Scientist: Let me put both chains in front of us. The target is ribosome-binding factor A from Nitrosospira multiformis, possibly a single domain of it, and the binder is a nanobody.
Target sequence: MPKDYSRTLRIADQIQRELADLIRNELKDPRIGMITLTGVEVSQDYAHAKVFYTTLHNESDNFLVQNGLENAAGFLRTQLLHRLKLRVIPQLHFIYDESIERGVRLSQLIDEAVASDRSEKETDST
Starting nanobody: DVQLVESGGGLVQAGGSLGLSCAASGTTISDAVMGWYRQAPGKQREMVATSDSKDRTKYADSAKGRFTISRDNAKNTVYLQMNSLKPEDTAVYYCNYLRFSPFGSSDEYWGQGTQVTVSS

This is the structural model for those sequences.
Amino acid sequence: MPKDYSRTLRIADQIQRELADLIRNELKDPRIGMITLTGVEVSQDYAHAKVFYTTLHNESDNFLVQNGLENAAGFLRTQLLHRLKLRVIPQLHFIYDESIERGVRLSQLIDEAVASDRSEKETDST
Amino acid sequence: DVQLVESGGGLVQAGGSLGLSCAASGTTISDAVMGWYRQAPGKQREMVATSDSKDRTKYADSAKGRFTISRDNAKNTVYLQMNSLKPEDTAVYYCNYLRFSPFGSSDEYWGQGTQVTVSS
Repeated sequence: MPKDYSRTLRIADQIQRELADLIRNELKDPRIGMITLTGVEVSQDYAHAKVFYTTLHNESDNFLVQNGLENAAGFLRTQLLHRLKLRVIPQLHFIYDESIERGVRLSQLIDEAVASDRSEKETDST
Repeated sequence: DVQLVESGGGLVQAGGSLGLSCAASGTTISDAVMGWYRQAPGKQREMVATSDSKDRTKYADSAKGRFTISRDNAKNTVYLQMNSLKPEDTAVYYCNYLRFSPFGSSDEYWGQGTQVTVSS
């Protein structure tokens, strides 16, 4: 892999850790709810960062969460500048990560099928 | 001095229609989440419809398909078109302005409300 690719991964990891801390510790309006960052991807030119996130689907107003993160992108970028010793901080683009919900749903379906098989097996054995 | 002034409420027969307006002054709505909320006697205030600065909209299940939120940034006004009204829609309807700033100071304002009464 090119050195630039490895460097973008390191920067993405730094951004993810510092953003997670900022979101946890600097939140002032709790209407945004619980947010979990699931990944960061930094462009090869370092100008843009995709910030993937998920929420608690039962408690979250996804409409308001996305709006709030979009409004906060400039503030968060400025805070990253103060926390990271990078010459340039990418512009932040927040993207809801549906893959976590899909993975949880698939796991539930697998667990239900396994439990059904075990129940039938135990009934036959006893 | 931010003010939200609702108008268009009144008495209407079931199955009828009303159009509500909310005129904002002292701020612009173009960057805000604008919303319509309602409160019936003995109930908690509930969201009816919201519209953000990118024209994304959200509706309560009770309103979906019957109510339409729209905005006119040039007139600094948000609207709620209510069709197929039911007695259950009887409430005071409030306009809400929210510049949501989860890591700063959010700005939120409410109108005084307009009564909507739907008779059977």
Which part of the target does the nanobody sit on?

Colleague: Mostly helices, plus a short loop. The helical part includes the target's E59, S60, F63, L64, N67, E70, N71 and F75, and the loop runs L27, K28, D29. So there is a greasy strip around F63 and L64, with acids such as E70 and D29 near it and a basic residue, R31, close by. The nanobody reaches it with all three CDRs, and both chains are numbered straight through from their first residue. The structures and binding effects we discuss are plausible, but they are computed predictions, not measurements.

Scientist: The starting design is the template, then. Take K54 in CDR2. Is K54R expected to be affinity-enhancing or affinity-reducing?

Colleague: Expected to be reducing, and by a large margin, so the template stays. K54 packs against the target's E70 and forms a salt bridge with it. With arginine, the model no longer settles on a trustworthy placement. The positive charge is kept, so the trouble may lie in arginine's larger, differently shaped head group.

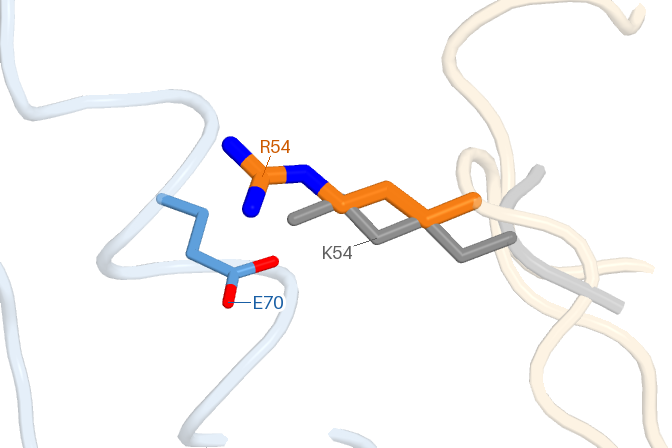
Close-up of K54R, with the old side chain gray, the new one orange and the target's E70 blue. Throughout, dashed lines are the polar contacts of just the one model drawn; a bond that most other predictions lack is treated as absent in the text.

Scientist: Now CDR3. Would one anticipate weaker predicted binding from F103Y than from the template?

Colleague: Yes, much weaker binding is anticipated, and F103 is kept. That phenylalanine nestles among the target's I23, E26, L27, A72, F75 and L76. The tyrosine version has no reliable predicted pose. Tyrosine is still aromatic but brings a hydroxyl, and a likely reason for the loss is that a polar group is poorly suited to such greasy surroundings.

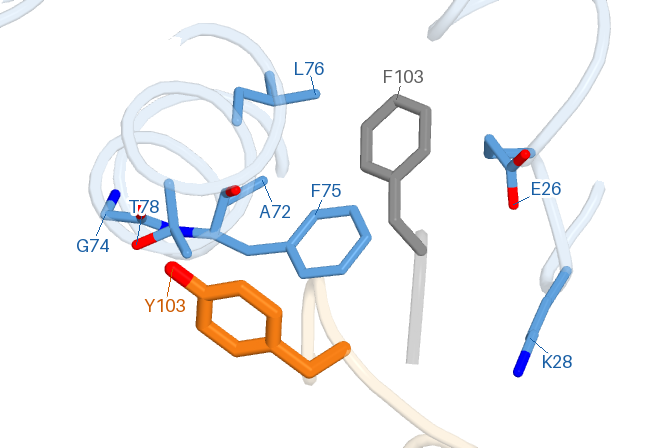
Close-up of F103Y, the variant laid onto the earlier design's pose, with the target's E26, K28, A72, G74, F75, L76 and T78.

Scientist: Back to CDR2, near its end. Does K58I improve complementarity at the interface with the target?

Colleague: No, predicted binding worsens severely, and the template is unchanged. K58 makes a salt bridge with the target's D61 and also lies against F63. Isoleucine could in principle still touch F63, but it has no charge to offer D61, which probably matters here. The model finds no dependable arrangement for it.

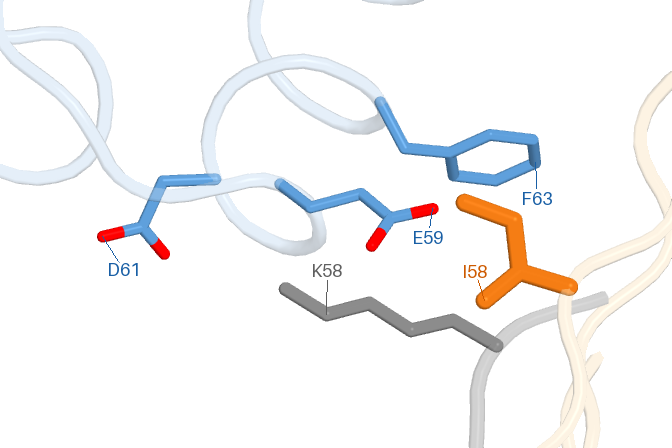
Close-up of K58I, with the target's E59, D61 and F63.

Scientist: Position 54 again, this time with the charge removed. Is K54P expected to be affinity-enhancing or affinity-reducing?

Colleague: Strongly reducing, according to the prediction, so K54 remains. Proline cannot replace the salt bridge to the target's E70, and the predicted pose loses its certainty. Losing that charge is a reasonable explanation, though the arginine result suggests that charge alone does not satisfy this position.

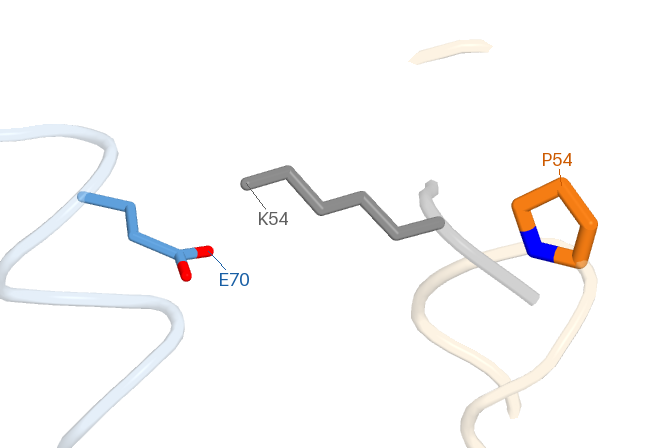
Close-up of K54P, the variant laid onto the earlier design's pose, with the target's E70.

Scientist: R56 is also in CDR2. Is the R56F variant predicted to bind the target less well than the template?

Colleague: Yes, far less well by the prediction, and the template stands. R56 does two jobs: it packs on the target's F63 and pairs with E70. Phenylalanine might suit F63, but it has no charge for E70, and that is the likely cost. No convincing pose comes out of the model.

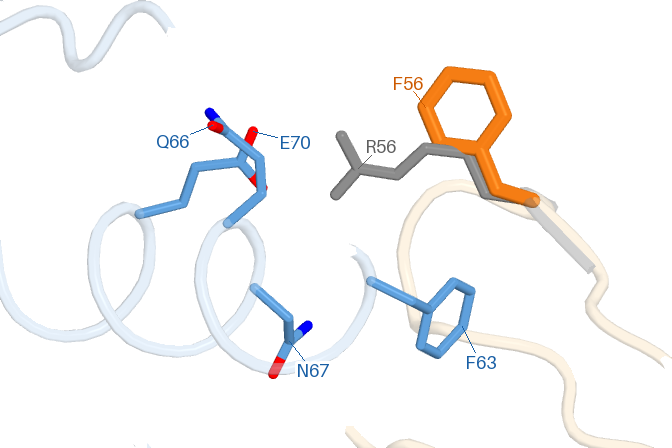
Close-up of R56F, the variant laid onto the earlier design's pose, with the target's F63, Q66, N67 and E70.

Scientist: Its neighbor T57 sits at the edge of the contact. Does T57D improve complementarity at the interface?

Colleague: No, binding is predicted to worsen greatly, so T57 stays. The threonine only grazes the target's F63, so there is little contact to lose. What changes is the character of the side chain: aspartate puts a negative charge beside a greasy ring, which may be unfavorable. The model cannot place this variant with any assurance.

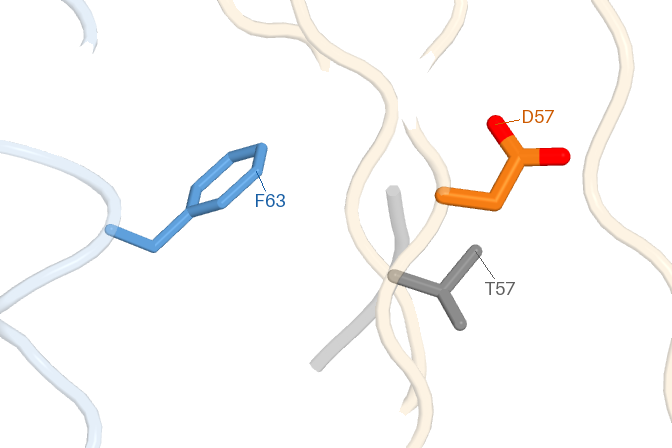
Close-up of T57D, with the target's F63.

Scientist: Over to S106, late in CDR3. Is S106G expected to be affinity-enhancing or affinity-reducing?

Colleague: Expected to be reducing, with a large effect, and the template is kept. S106 hydrogen-bonds to the target's D29. Glycine has no side chain with which to do that, so the lost bond is the natural suspect. The predicted complex becomes unreliable.

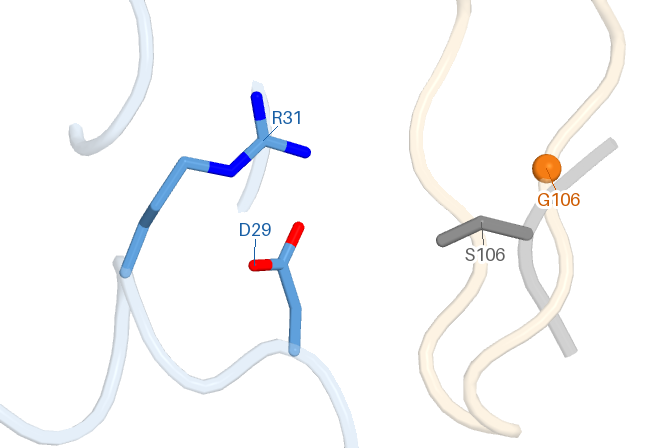
Close-up of S106G, with the target's D29 and R31.

Scientist: P102 lies in the middle of CDR3. Would one anticipate weaker predicted binding once P102F is made?

Colleague: Yes, much weaker binding is predicted, and P102 remains. The proline's backbone hydrogen-bonds with the backbone of the target's K28 and D29, while its ring rests on I32 and G68. Phenylalanine is considerably bulkier and may crowd that close approach. With it in place, the modelled pose can't be trusted.

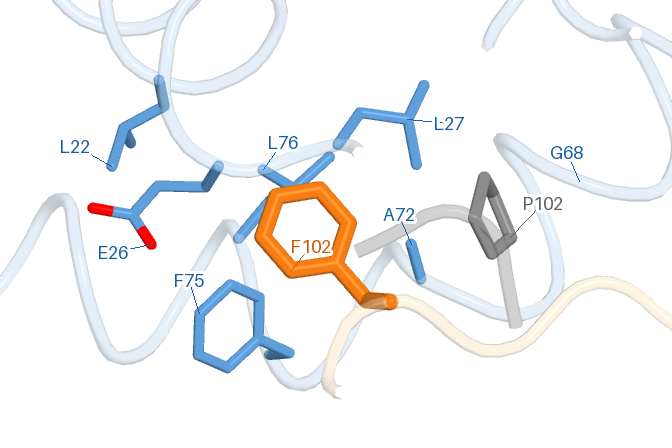
Close-up of P102F, with the target's L22, E26, L27, G68, A72, F75 and L76.

Scientist: What about a gentler change at 56, keeping the positive charge? Does R56K improve complementarity at the interface?

Colleague: No, binding is predicted to worsen, again by a wide margin, so R56 stays in the template. Arginine's contacts are the packing on the target's F63 and the salt bridge with E70. Lysine could still pair with an acid, yet the model loses a firm pose. Perhaps lysine's slimmer end cannot cover F63 and reach E70 as arginine does.

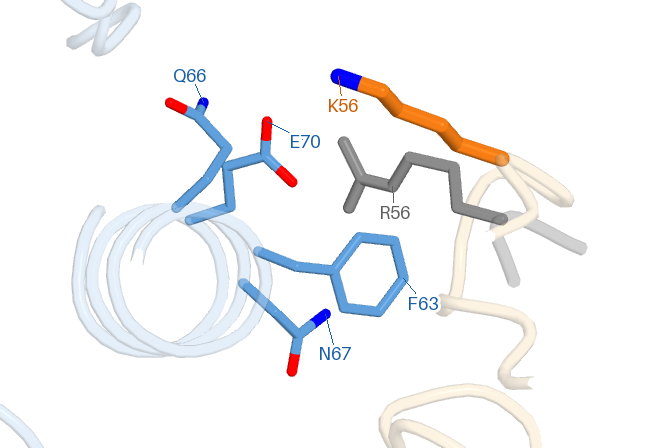
Close-up of R56K, with the target's F63, Q66, N67 and E70.

Scientist: F100 is another CDR3 aromatic. Is F100E expected to be affinity-enhancing or affinity-reducing?

Colleague: Strongly reducing, the prediction says, and the template holds. F100 packs on the target's D29, R31, I32, L64 and G68, and its backbone hydrogen-bonds to N71. Glutamate swaps a broad greasy ring for a charged chain, which probably gives up much of that packing. No secure pose is predicted.

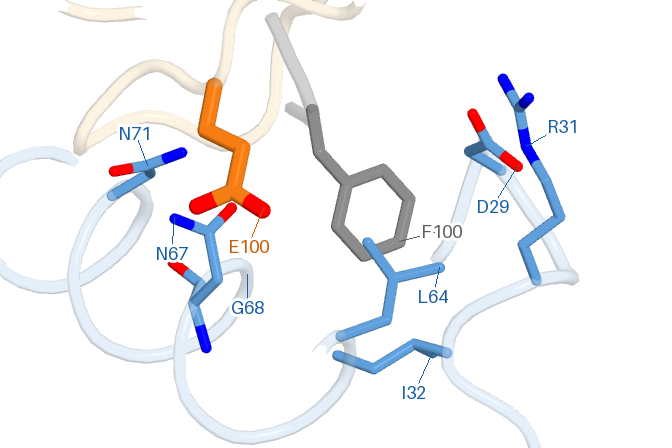
Close-up of F100E, the variant laid onto the earlier design's pose, with the target's D29, R31, I32, L64, N67, G68 and N71.

Scientist: Position 106 once more, now with a large aromatic. Is S106W predicted to bind the target less well than the template?

Colleague: Yes, the anticipated loss is large, so serine is retained. The serine's hydrogen bond to the target's D29 comes from a small side chain. Tryptophan is far larger, and its bulk is the likeliest problem. The model gives no placement worth relying on.

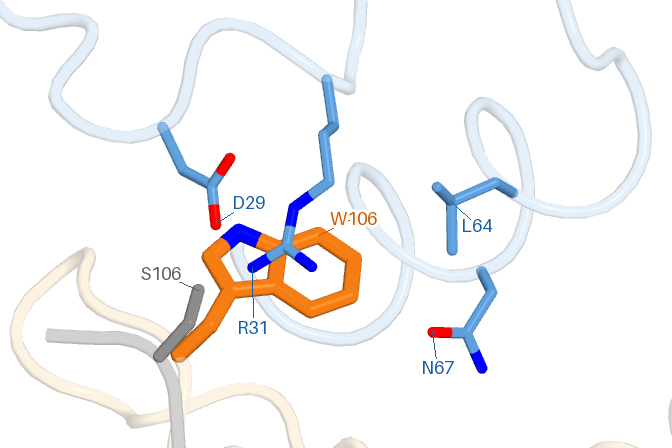
Close-up of S106W, the variant laid onto the earlier design's pose, with the target's D29, R31, L64 and N67.

Scientist: And a basic residue there, facing that aspartate? Does S106R improve complementarity?

Colleague: No, binding is predicted to worsen sharply, and the template is unchanged. On paper, arginine's positive charge should attract the target's D29. Even so, the confident pose disappears. Like tryptophan, arginine is much larger than serine, so size may outweigh the favorable charge.

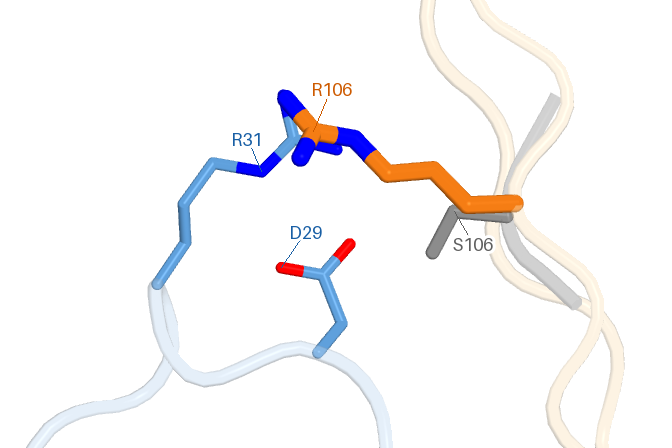
Close-up of S106R, the variant laid onto the earlier design's pose, with the target's D29 and R31.

Scientist: G104 is the CDR3 glycine just after F103. Is G104I expected to be affinity-enhancing or affinity-reducing?

Colleague: Expected to be reducing, and heavily, so G104 stays. The glycine has only a glancing contact with the target's K28, which does not explain much by itself. Isoleucine adds a branched side chain where there was none, and that added bulk may not be tolerated. The predicted pose falls apart.

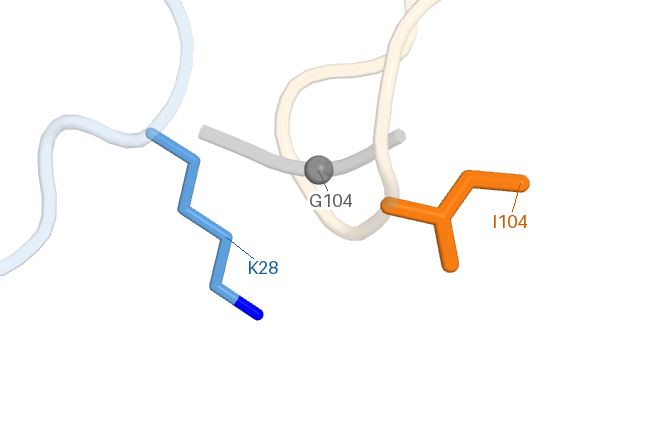
Close-up of G104I, the variant laid onto the earlier design's pose, with the target's K28.

Scientist: Same glycine, but a rigid replacement. Would one anticipate weaker predicted binding from G104P than from the template?

Colleague: Yes, much weaker by the prediction, and the template remains. Again there is only that light touch on the target's K28 to go on, and the variant has no credible pose. Proline is far less flexible than glycine, so the loop may need freedom here, but the contacts can't confirm it.

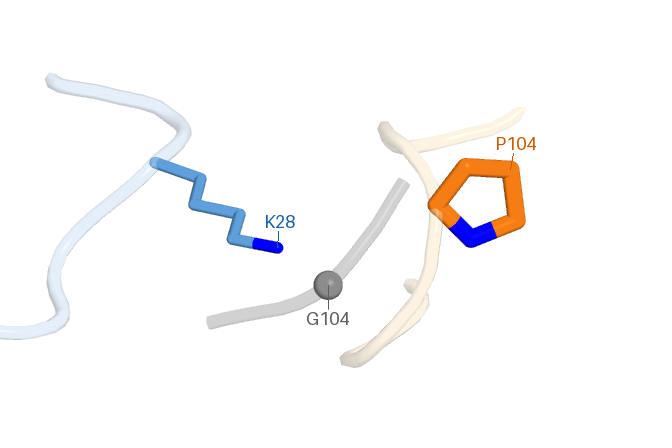
Close-up of G104P, the variant laid onto the earlier design's pose, with the target's K28.

Scientist: Now T50, at the start of CDR2. Does T50L improve complementarity at the interface?

Colleague: Yes, binding is predicted to improve plainly, and T50L is carried forward into the template. T50 packs on the target's F63; leucine keeps that and adds L64. Nearby, V33 also gains L64, and F100 picks up N67 and N71. There are costs: K58 loses its salt bridge with D61, F100 leaves R31, and P102 loses its backbone bond with K28. The likely benefit is a larger greasy side chain against a greasy strip.

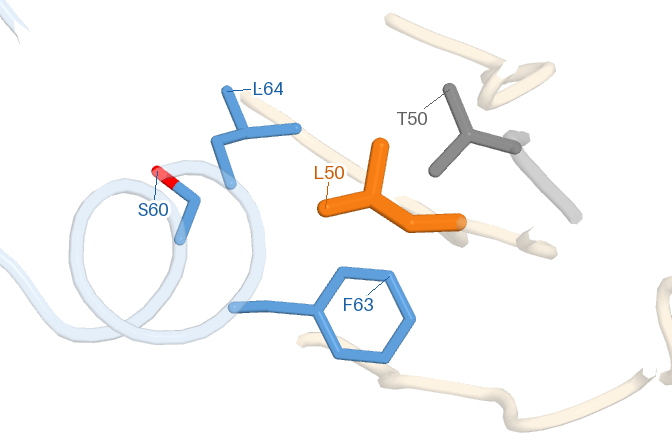
Close-up of T50L, with the target's S60, F63 and L64.

Scientist: With L50 in place, take P102 again. Is P102K expected to be affinity-enhancing or affinity-reducing?

Colleague: Expected to be enhancing, by a clear step, so K102 joins L50 in the template. The contacts don't say why. In this template P102 makes only light contact with the target's N71, A72 and F75, and lysine makes the same light contacts. Any reason would be a guess.

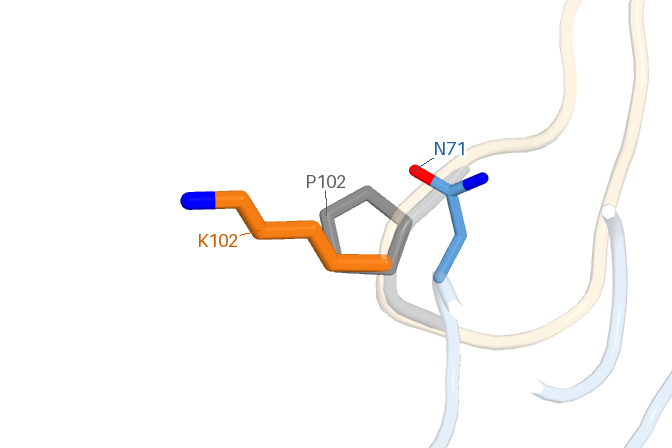
Close-up of P102K, with the target's N71.

Scientist: V33 is the CDR1 contact. Is the V33D variant predicted to bind the target less well than the current template?

Colleague: No, comparable binding is predicted, and the template keeps V33. The valine packs on the target's F63, L64 and N67. Aspartate stays against L64 and hydrogen-bonds to N67, but gives up F63. Around it, L50 gains S60, and S53 and K54 gain hydrogen bonds to N67, while D52 loses its own bond to N67 and F100 lets go of N67 and N71. The polar gains seem roughly to offset the lost packing.

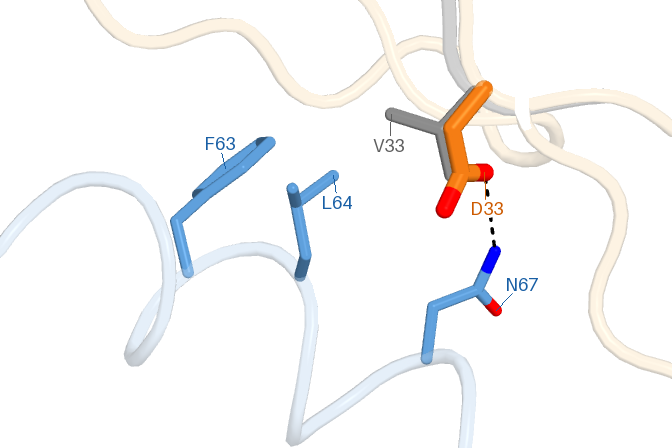
Close-up of V33D, with the target's F63, L64 and N67.

Scientist: And G104 on this template, with a long basic side chain. Does G104R improve complementarity?

Colleague: No, binding is predicted to worsen, plainly though not drastically, so G104 stays. The glycine's backbone now bonds with the backbone of the target's K28 and D29. Arginine packs on E26 and K28 but keeps only the K28 backbone bond, and S106 loses its packing on D29. The new side-chain contacts probably don't repay what is lost around D29.

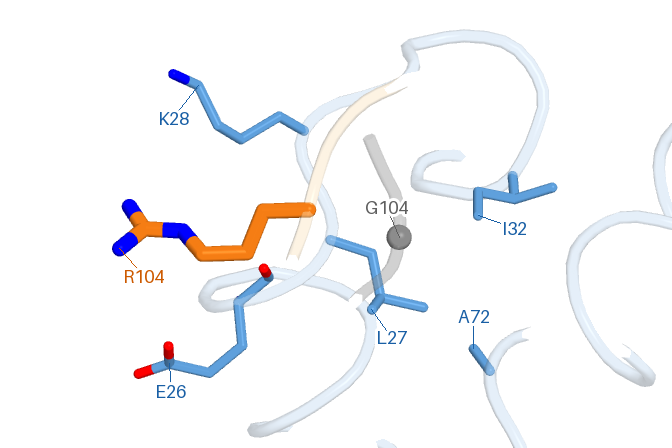
Close-up of G104R, with the target's E26, L27, K28, I32 and A72.

Scientist: So which design comes out on top?

Colleague: The template carrying T50L/P102K, which is predicted to bind far better than the starting design, with a confident modelled interface.
Best design: DVQLVESGGGLVQAGGSLGLSCAASGTTISDAVMGWYRQAPGKQREMVALSDSKDRTKYADSAKGRFTISRDNAKNTVYLQMNSLKPEDTAVYYCNYLRFSKFGSSDEYWGQGTQVTVSS

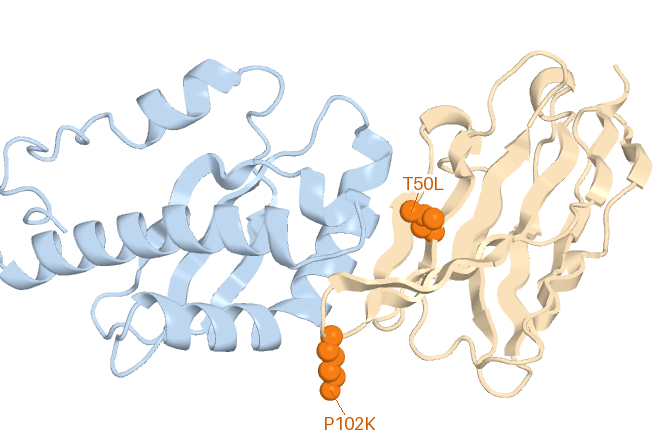
The whole final complex, with the target pale blue, the binder pale orange and the side chains that differ from the start as orange spheres.

Scientist: What does this target want from a binder, then?

Colleague: The predictions favor a greasy center, with charged and polar contacts around it. Opposite the target's F63 and L64, position 50 does better with leucine than threonine. V33 also packs there, but it tolerates aspartate, so that position looks more flexible. In CDR3, F100 and F103 should stay phenylalanine: glutamate at 100 and even tyrosine at 103 are predicted to be very costly.

Scientist: And the charged positions?

Colleague: E70 is met by K54 and R56, and neither position is predicted to tolerate the other's side chain, so the exact residue seems to matter as well as the charge. K58 should not become isoleucine. In the best design it hydrogen-bonds to N62 and to the backbone of E59 instead of pairing with D61. Avoid an acid at 57. E108 pairs with the target's R31 and L98 packs on it, but neither was varied, so their importance is untested.

Scientist: That leaves the loop around D29.

Colleague: Keep it compact there. S106 is favored over glycine, tryptophan and arginine, which suggests a small side chain that can hydrogen-bond. G104 is best left as glycine, since isoleucine, proline and arginine are all predicted to hurt. At 102, lysine is favored and phenylalanine is not, but they were tried on different templates and the contacts don't explain lysine's gain, so I'd hold that lesson loosely.